# Editing a minibinder against a MarR family regulator

The surface this binder covers runs from an arginine-rich patch, across a proline-containing loop, to neighbouring strands. It belongs to a MarR family transcriptional regulator from Gemmatimonadota, and the 70-residue binder lays its third helix along it.

Target sequence: MPSQPSLRPFDIAVALRLVLVPEDRYEPLANALATSTSAVHRAVARLQQAGLCGVGTRTVNKEALREFLVHGVRYTFPPVHGPERTGLPTAGAHPALAASLGDQAGPRLVWPSEGGTTRGESLTPLFTGMTRVAQRDSRMHELLATVDLLRVGSDAQREAASALLARQITGDLSAN

Starting binder: SDALFASMNPARQRVVLLHQQLMEQRAKKREVGGPDKPIDDAIGDLEEELAWAKLVLEFVDAAEAERARQ

This is the structural model for those sequences.
């Protein structure tokens, strides 16, 4: 088979940022994601090729993104667990997710980080810049933690994460 | 060698393969001697993927070390 482009873990962050700031331009995107404009251009091209963005646009297909994250991300980018570390809370350990999940929040999971204060079992970040992105934007932190819950969660946790993600991607639930 | 590669865990094998692919693209870049968008994009993608693969390998190695102590 000839090689063809495939999604990278970083592309998820680009897609989620474009959900939060629709049609954001490449330079602000790169700044928000703590990376180069070249990396963002390549990520957008991959999202377009996968059908997660419209051809030639930065408009995210939110339903396709949700379907991929809910059903696919745990198989394409499976979690790798590490030893206990101090870092930023992710998955069910994120405060907003823990509040939503109650007793189903599960164990404390963290991305190792000098900037974090939570002690827990470490989980590989989805991409190398993930903690920096989360530190810069709490909305991105919550979204990326929700993606991690879809990567690591039990059936019940993934069901709750799916419902939360649908609300996060479609906007504020209090808006009607 | 093939035997050494086969004895590696999958995370380490991926790091080795990505590094080889990156070196191949860098060699192509040197032959072109200037900007080439397909080659430049491939190098950028491989550098990013290699960085992530090394991070994953750190977690795998740390987990293996923890299990060996138990």
């Amino acid at each position: 088979m000839p090689s063809q482009p495939s999604l990278r873990p970083f592309d998820i962050a680009v897609a989620l940022r474009l959900v939060l700031v629709p049609e954001d331009r490449y330079e602000p995107l790169a700044n928000a994601l703590a990376t180069s404009t070249s990396a963002v251009h390549r990520a957008v091209a991959r999202l377009q090729q996968a059908g997660l963005c419209g051809v030639g646009t930065r408009t995210v297909n939110k339903e396709a993104l949700r379907e991929f994250l809910v059903h696919g991300v745990r198989y394409t980018f499976p979690p790798v667990h590490g030893p206990e570390r101090t870092g930023l809370p992710t998955a069910g350990a994120h405060p907003a997710l823990a509040a939503s999940l109650g007793d189903q929040a599960g164990p404390r999971l963290v991305w190792p980080s000098e900037g974090g204060t939570t002690r827990g079992e470490s989980l590989t970040p989805l991409f190398t810049g993930m903690t920096r992105v989360a530190q810069r934007d709490s909305r991105m932190h919550e979204l990326l933690a929700t993606v991690d819950l879809l990567r690591v969660g039990s059936d019940a946790q993934r069901e709750a994460a799916s419902a939360l993600l649908a609300r996060q991607i479609t906007g504020d639930l209090s808006a009607n | 060698s093939d035997a050494l590669f086969a004895s590696m865990n999958p995370a380490r094998q991926r790091v080795v393969l990505l590094h080889q692919q990156l070196m191949e693209q860098r060699a192509k870049k040197r032959e072109v001697g200037g900007p080439d968008k397909p080659i430049d994009d491939a190098i950028g993608d491989l550098e990013e993927e290699l960085a992530w693969a090394k991070l994953v390998l750190e977690f795998v190695d740390a987990a293996e070390a923890e299990r060996a102590r138990q």

All structures and effects here are computed by modelling the interface, and none is measured. Each mutant is made from, and compared with, the incumbent, the best design so far. Edits are always to the binder, in its third helix unless noted.

## E49->A and V60->I

Is complex formation predicted to be favoured or disfavoured by E49->A and V60->I? Strongly disfavoured, and the starting design stays.

The mutant has no reliable placement on the target. Alanine cannot keep E49's salt bridge to target R8, while V60 only grazes target V80. The missing charge is the likelier cause, though neither edit is tested alone.

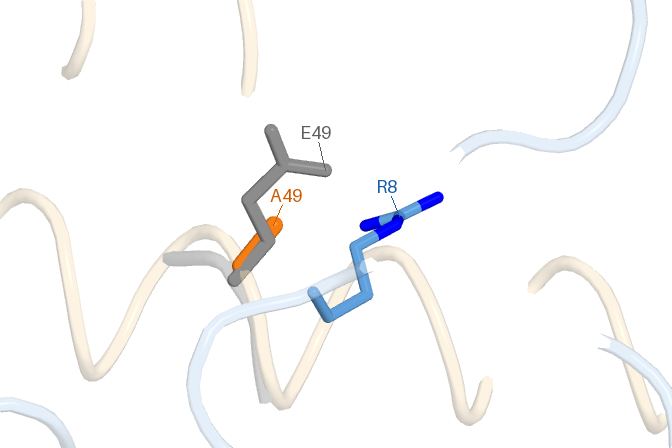
E49->A overlaid on the incumbent's pose near target R8, with the old side chain gray, the new one orange and target residues blue. Throughout, dashed lines are the polar contacts of just the one model drawn; a bond that most other predictions lack is treated as absent in the text.

## L55->M and F59->L

Do L55->M and F59->L make a better predicted binder than the incumbent? No, the two are on par, and neither edit is kept.

M55 rests on target P125 and T128, as leucine does. F59 spreads over target P112 and S122 through P125, whereas the smaller L59 meets only P83 and T124. Binder D45 gains a salt bridge to target R8, which may offset the reduced packing.

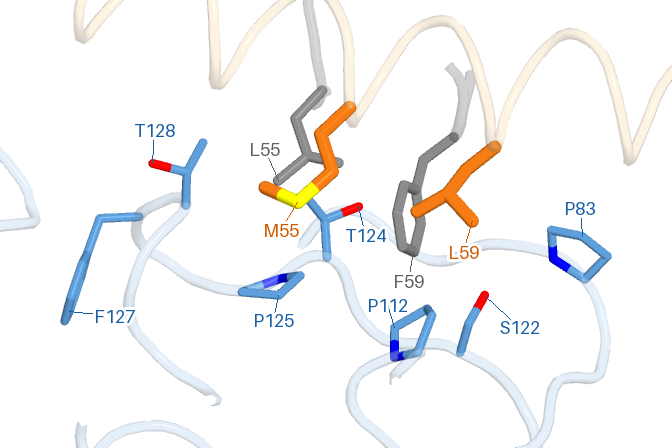
L55->M and F59->L with target P83, P112, S122, T124, P125, F127 and T128.

## G44->Q and W52->D

Does the mutant with G44->Q and W52->D lose or gain predicted affinity? It gains, and becomes the incumbent with both edits.

G44 hardly reaches target R42, but Q44 hydrogen bonds to it and to S38. W52 packs against target P9, L126 and F127 and hydrogen bonds to the backbone of P125 and L126. D52 keeps the F127 contact and instead hydrogen bonds to target T128, backbone included, a job that suits a short carboxylate. Binder D45 also picks up target R8. This mutant alone cannot divide the credit.

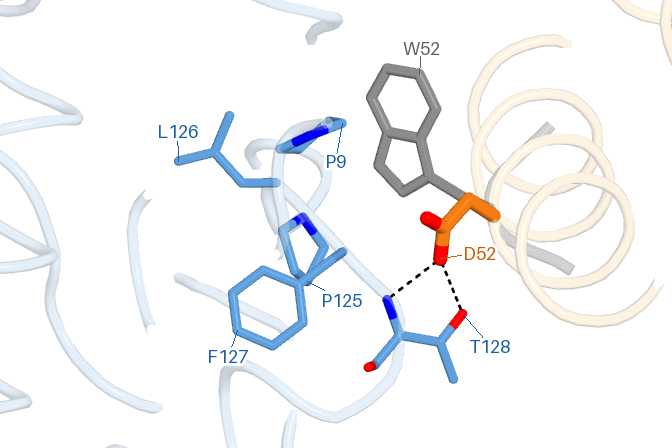
W52->D with target P9, P125, L126, F127 and T128.

## D45->A and E48->D

With D45->A and E48->D, is the binder expected to keep, gain or lose binding? It is likely to lose a great deal, so the incumbent stands.

No dependable pose emerges. In the incumbent, D45 forms salt bridges with target R8, R42 and R46, and E48 pairs with R42. Removing one acid and shortening the other plausibly leaves these arginines poorly partnered.

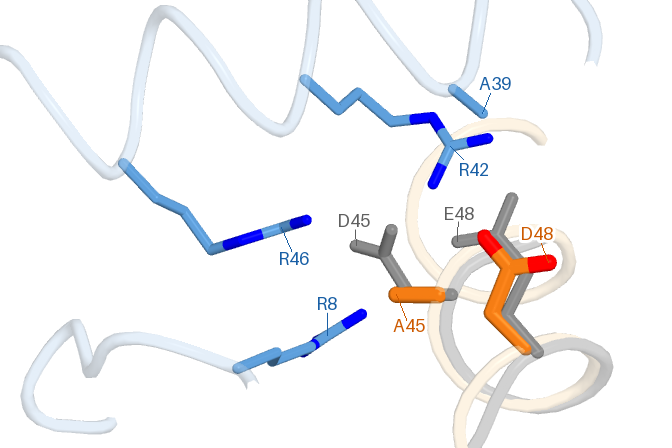
D45->A and E48->D overlaid on the incumbent's pose, with target R8, A39, R42 and R46.

## D45->W and V56->L

After D45->W and V56->L, does the modelled binder bind more or less avidly? Far less avidly, it seems, and both edits are dropped.

The complex cannot be placed with confidence. Tryptophan puts a bulky, uncharged ring where aspartate pairs with the target's arginines. V56 only brushes target V80 and T124, but a larger leucine could also contribute.

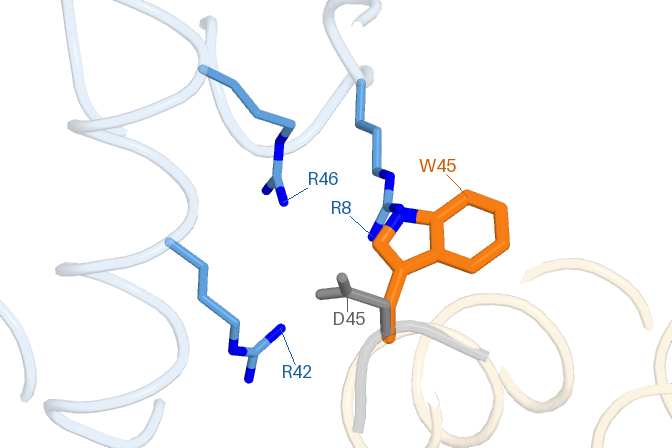
D45->W overlaid on the incumbent's pose, with target R8, R42 and R46.

## L55->T and A63->N

Do L55->T and A63->N favour or disfavour the predicted complex? They disfavour it heavily, leaving the incumbent in place.

The binder's position becomes uncertain. L55 packs on target P125, and threonine is shorter, more polar and less comfortable in a helix. A63 scarcely meets target H81, but asparagine is also a weaker helix former, so either edit could be responsible.

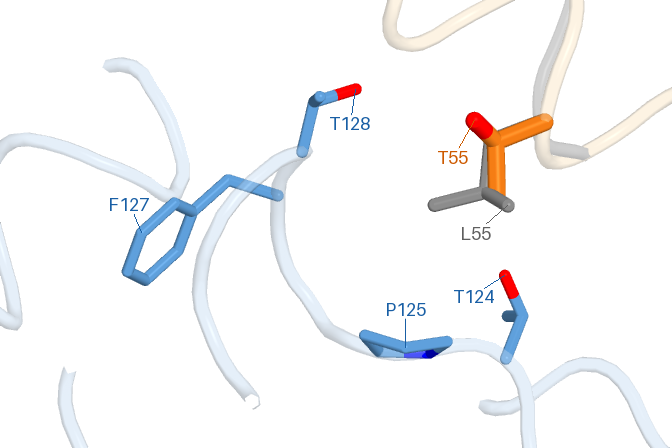
L55->T overlaid on the incumbent's pose, with target T124, P125, F127 and T128.

## F59->Q and A62->Q

Is the version with F59->Q and A62->Q a better binder in the model? No, it is a poorer one and is set aside.

The incumbent's F59 covers target V80, G82, P112 and S122 through P125. Q59 retains packing only on T124 and hydrogen bonds to S122. Q62 keeps alanine's contact with target P83 and adds a hydrogen bond to R85, while binder L55 loses target P125. The new polar bonds apparently do not repay the lost nonpolar packing.

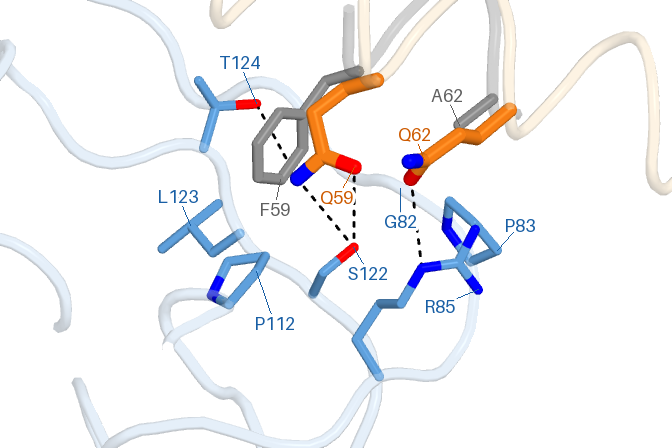
F59->Q and A62->Q with target G82, P83, R85, P112, S122, L123 and T124.

## D45->N and E48->P

Is affinity computed to rise or fall with D45->N and E48->P? It falls sharply, and the incumbent remains.

The model finds no convincing arrangement. Asparagine has aspartate's shape without the charge that attracts the target's arginines. Proline removes E48's salt bridge to target R42 and tends to break helices, so this is not a clean test of charge.

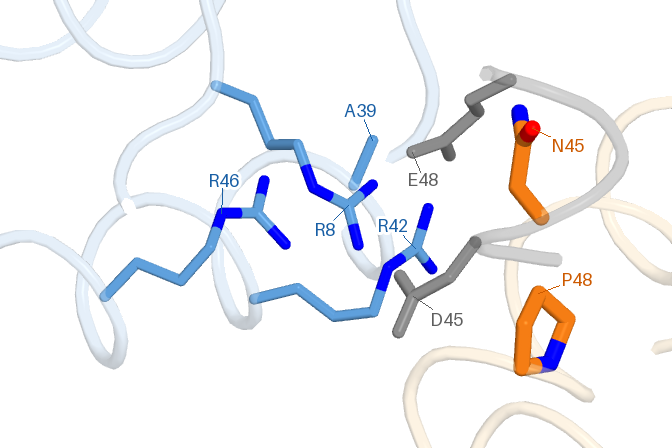
D45->N and E48->P with target R8, A39, R42 and R46.

## D45->I and E66->Q

Should we expect binding to be kept, gained or lost with D45->I and E66->Q? Lost, by a wide margin, so neither edit goes forward.

The mutant lacks a trustworthy pose. E66 has no consistent target contact in the incumbent, and glutamine is a mild substitute. Suspicion therefore falls on isoleucine, a greasy side chain facing the charges of target R8, R42 and R46.

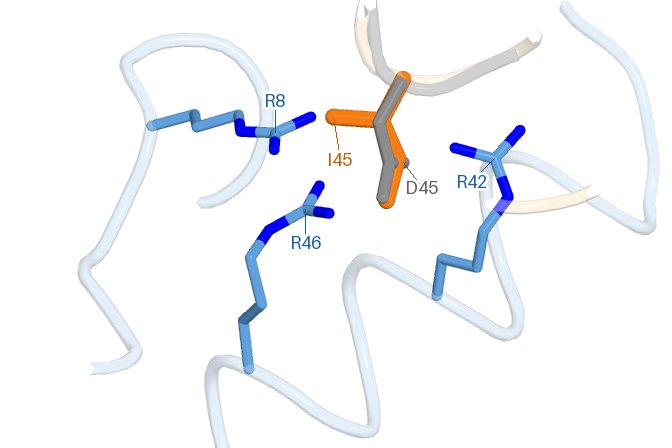
D45->I overlaid on the incumbent's pose, with target R8, R42 and R46.

## D45->E and V56->L

Do D45->E and V56->L make predicted binding more or less avid? Much less avid, it appears, and the incumbent holds.

Here a pose survives. E45 keeps salt bridges to target R8 and R46 but loses R42, and L56 now packs on target V80, which valine only skims. Aspartate's length may matter as well as its charge, although L56 could equally be at fault.

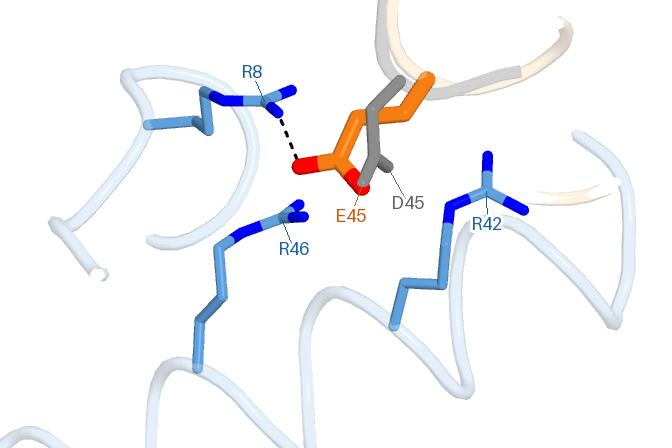
D45->E with target R8, R42 and R46.

## Q44->M and A51->E

Is the modelled complex favoured or disfavoured by Q44->M and A51->E? Disfavoured, and the edits are discarded.

M44 leans on target R42 but gives up glutamine's hydrogen bonds to S38 and R42. E51 packs against target T128, which alanine hardly touches. The lost bonds may matter, or E51 may put an unwelcome charge beside binder D52.

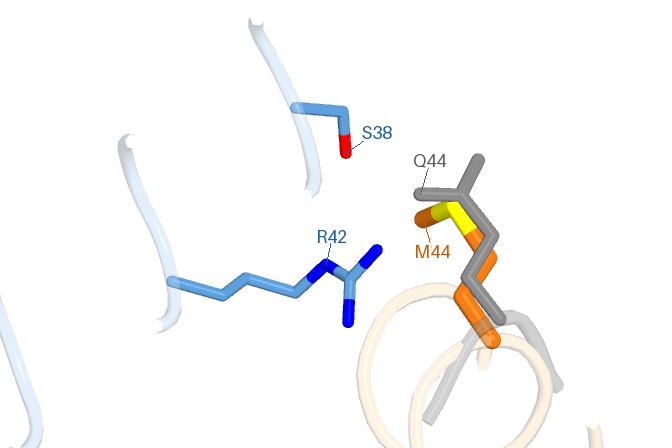
Q44->M with target S38 and R42.

## D41->P and D45->A

Do D41->P and D45->A give a better predicted binder? No, a far poorer one, and the incumbent is unchanged.

No clear binding position is found. D41 packs against target R42, and proline changes both that side chain and the backbone's freedom. Alanine again removes D45's salt bridges, the likely common thread with the earlier D45->A mutant.

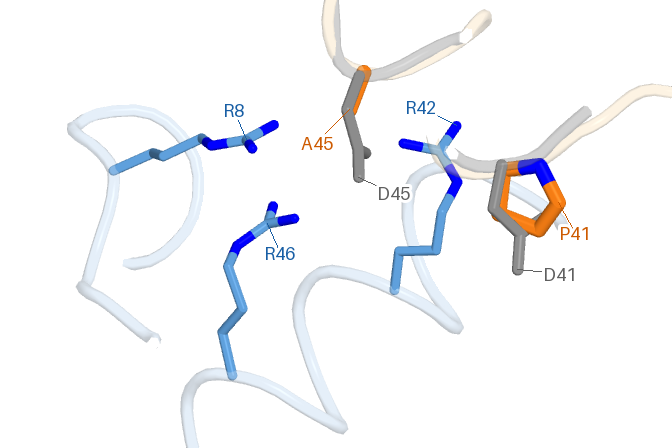
D41->P and D45->A overlaid on the incumbent's pose, with target R8, R42 and R46.

## D45->Y and L55->K

Does predicted affinity grow or shrink with D45->Y and L55->K? It shrinks greatly, so the incumbent stays.

The mutant does not dock reliably. Tyrosine cannot replace aspartate's salt bridges to the target's arginines, and lysine brings a charge to where L55 packs on target P125. Either change could be enough.

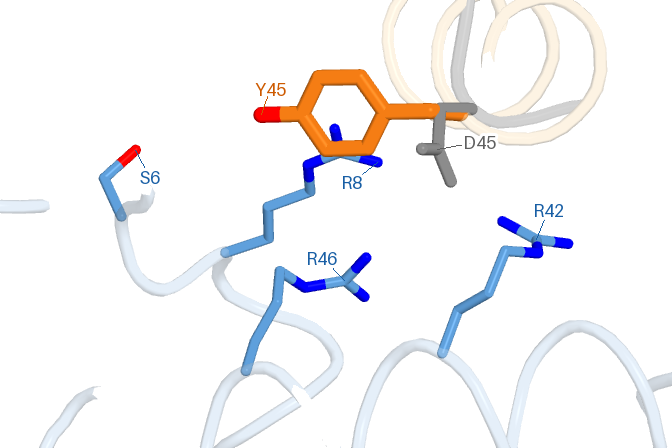
D45->Y overlaid on the incumbent's pose, with target S6, R8, R42 and R46.

## E49->K and A51->L

Is the mutant with E49->K and A51->L expected to keep, gain or lose binding? It is likely to lose heavily, and is not retained.

Its placement is unresolved. E49 packs on target R8 and pairs with its charge, which lysine would probably repel. Leucine adds bulk where A51 just reaches target T128, so crowding is also possible.

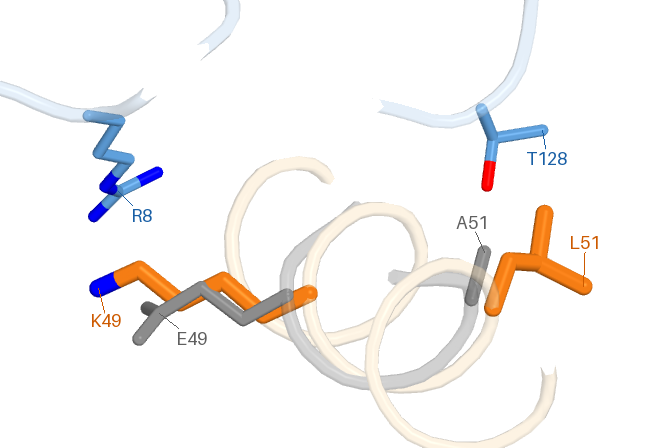
E49->K and A51->L overlaid on the incumbent's pose, with target R8 and T128.

## L4->E and Q44->G

After L4->E and Q44->G, is modelled binding more or less avid? Apparently neither; it looks about the same, and the incumbent keeps L4 and Q44.

Position 4, in the binder's first helix, has no steady target contact either way. G44 loses glutamine's side-chain bonds to target S38 and R42, but hydrogen bonds to R42 through its backbone. Binder D52 forms a salt bridge with target R8 as D45 lets it go.

Since position 44 can revert at no evident cost, W52->D probably supplies most of the earlier gain. It also suggests that lost hydrogen bonds alone do not explain the Q44->M and A51->E result.

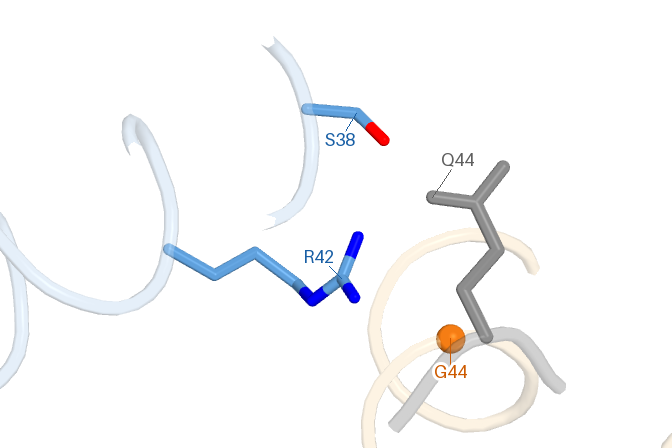
Q44->G with target S38 and R42.

## E49->Y and D52->L

Is complex formation computed to be helped or hindered by E49->Y and D52->L? Severely hindered, and the incumbent stands.

There is no credible pose. Tyrosine gives up E49's salt bridge to target R8, and leucine's side chain cannot supply D52's hydrogen bonds to target T128. Both losses may count.

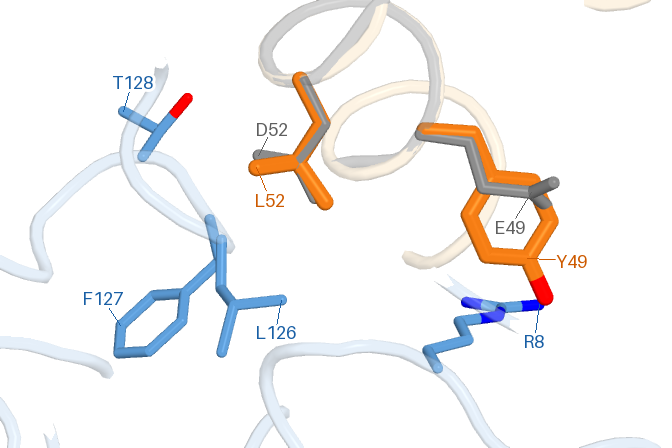
E49->Y and D52->L overlaid on the incumbent's pose, with target R8, L126, F127 and T128.

## L55->M and F59->M

Do L55->M and F59->M yield a better predicted binder than the incumbent? Yes, and this mutant takes over with both edits.

L55 packs only on target P125, whereas M55 also reaches T124, F127 and T128. M59 keeps phenylalanine's contacts with target V80, G82, P112, S122 and T124, adds H81, and releases L123 and P125. Binder V56 settles onto target V80.

Long, flexible methionines plausibly mould to this uneven surface. L55->M brings no gain earlier, with L59 and a different incumbent, so neither edit can claim the improvement alone.

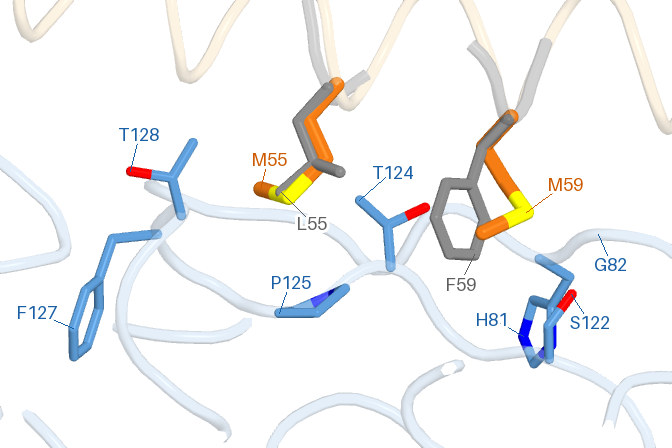
L55->M and F59->M with target H81, G82, S122, T124, P125, F127 and T128.

## What this target wants from a binder

The best design overall carries G44->Q, W52->D, L55->M and F59->M. It is predicted to bind far better than the starting design, with a confidently modelled interface.

Final binder: SDALFASMNPARQRVVLLHQQLMEQRAKKREVGGPDKPIDDAIQDLEEELADAKMVLEMVDAAEAERARQ

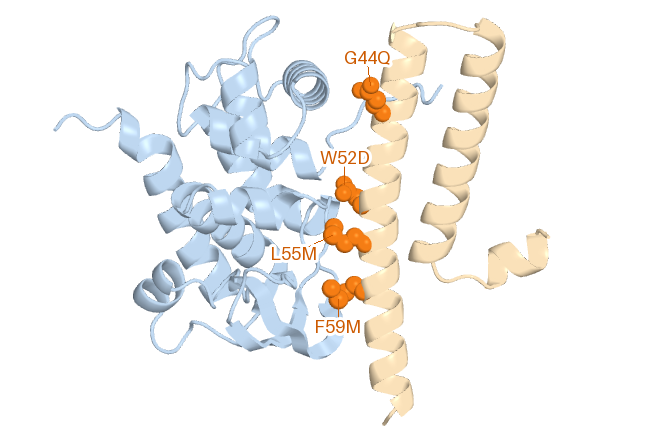
The whole final complex, with the target pale blue, the binder pale orange and side chains that differ from the start as orange spheres.

The predictions favour acids facing target R8, R42 and R46, supplied by binder D45, E48 and E49. Every mutant that alters one of these fares far worse, even with glutamate at 45, though each carries a second edit. Binder Q44 adds hydrogen bonds nearby but appears dispensable.

At binder position 52, they favour aspartate, which hydrogen bonds to target T128. Further along they favour flexible nonpolar side chains: M55 on the target loop around P125, and M59 between target V80, P112 and T124. Binder V56 packs on target V80, and A62 and E66 on P83.

The predictions argue against neutralising or reversing the acids, placing proline among them, and putting polar residues at 55 or 59. Leucine at 56 also deserves caution, since it appears only in much poorer mutants.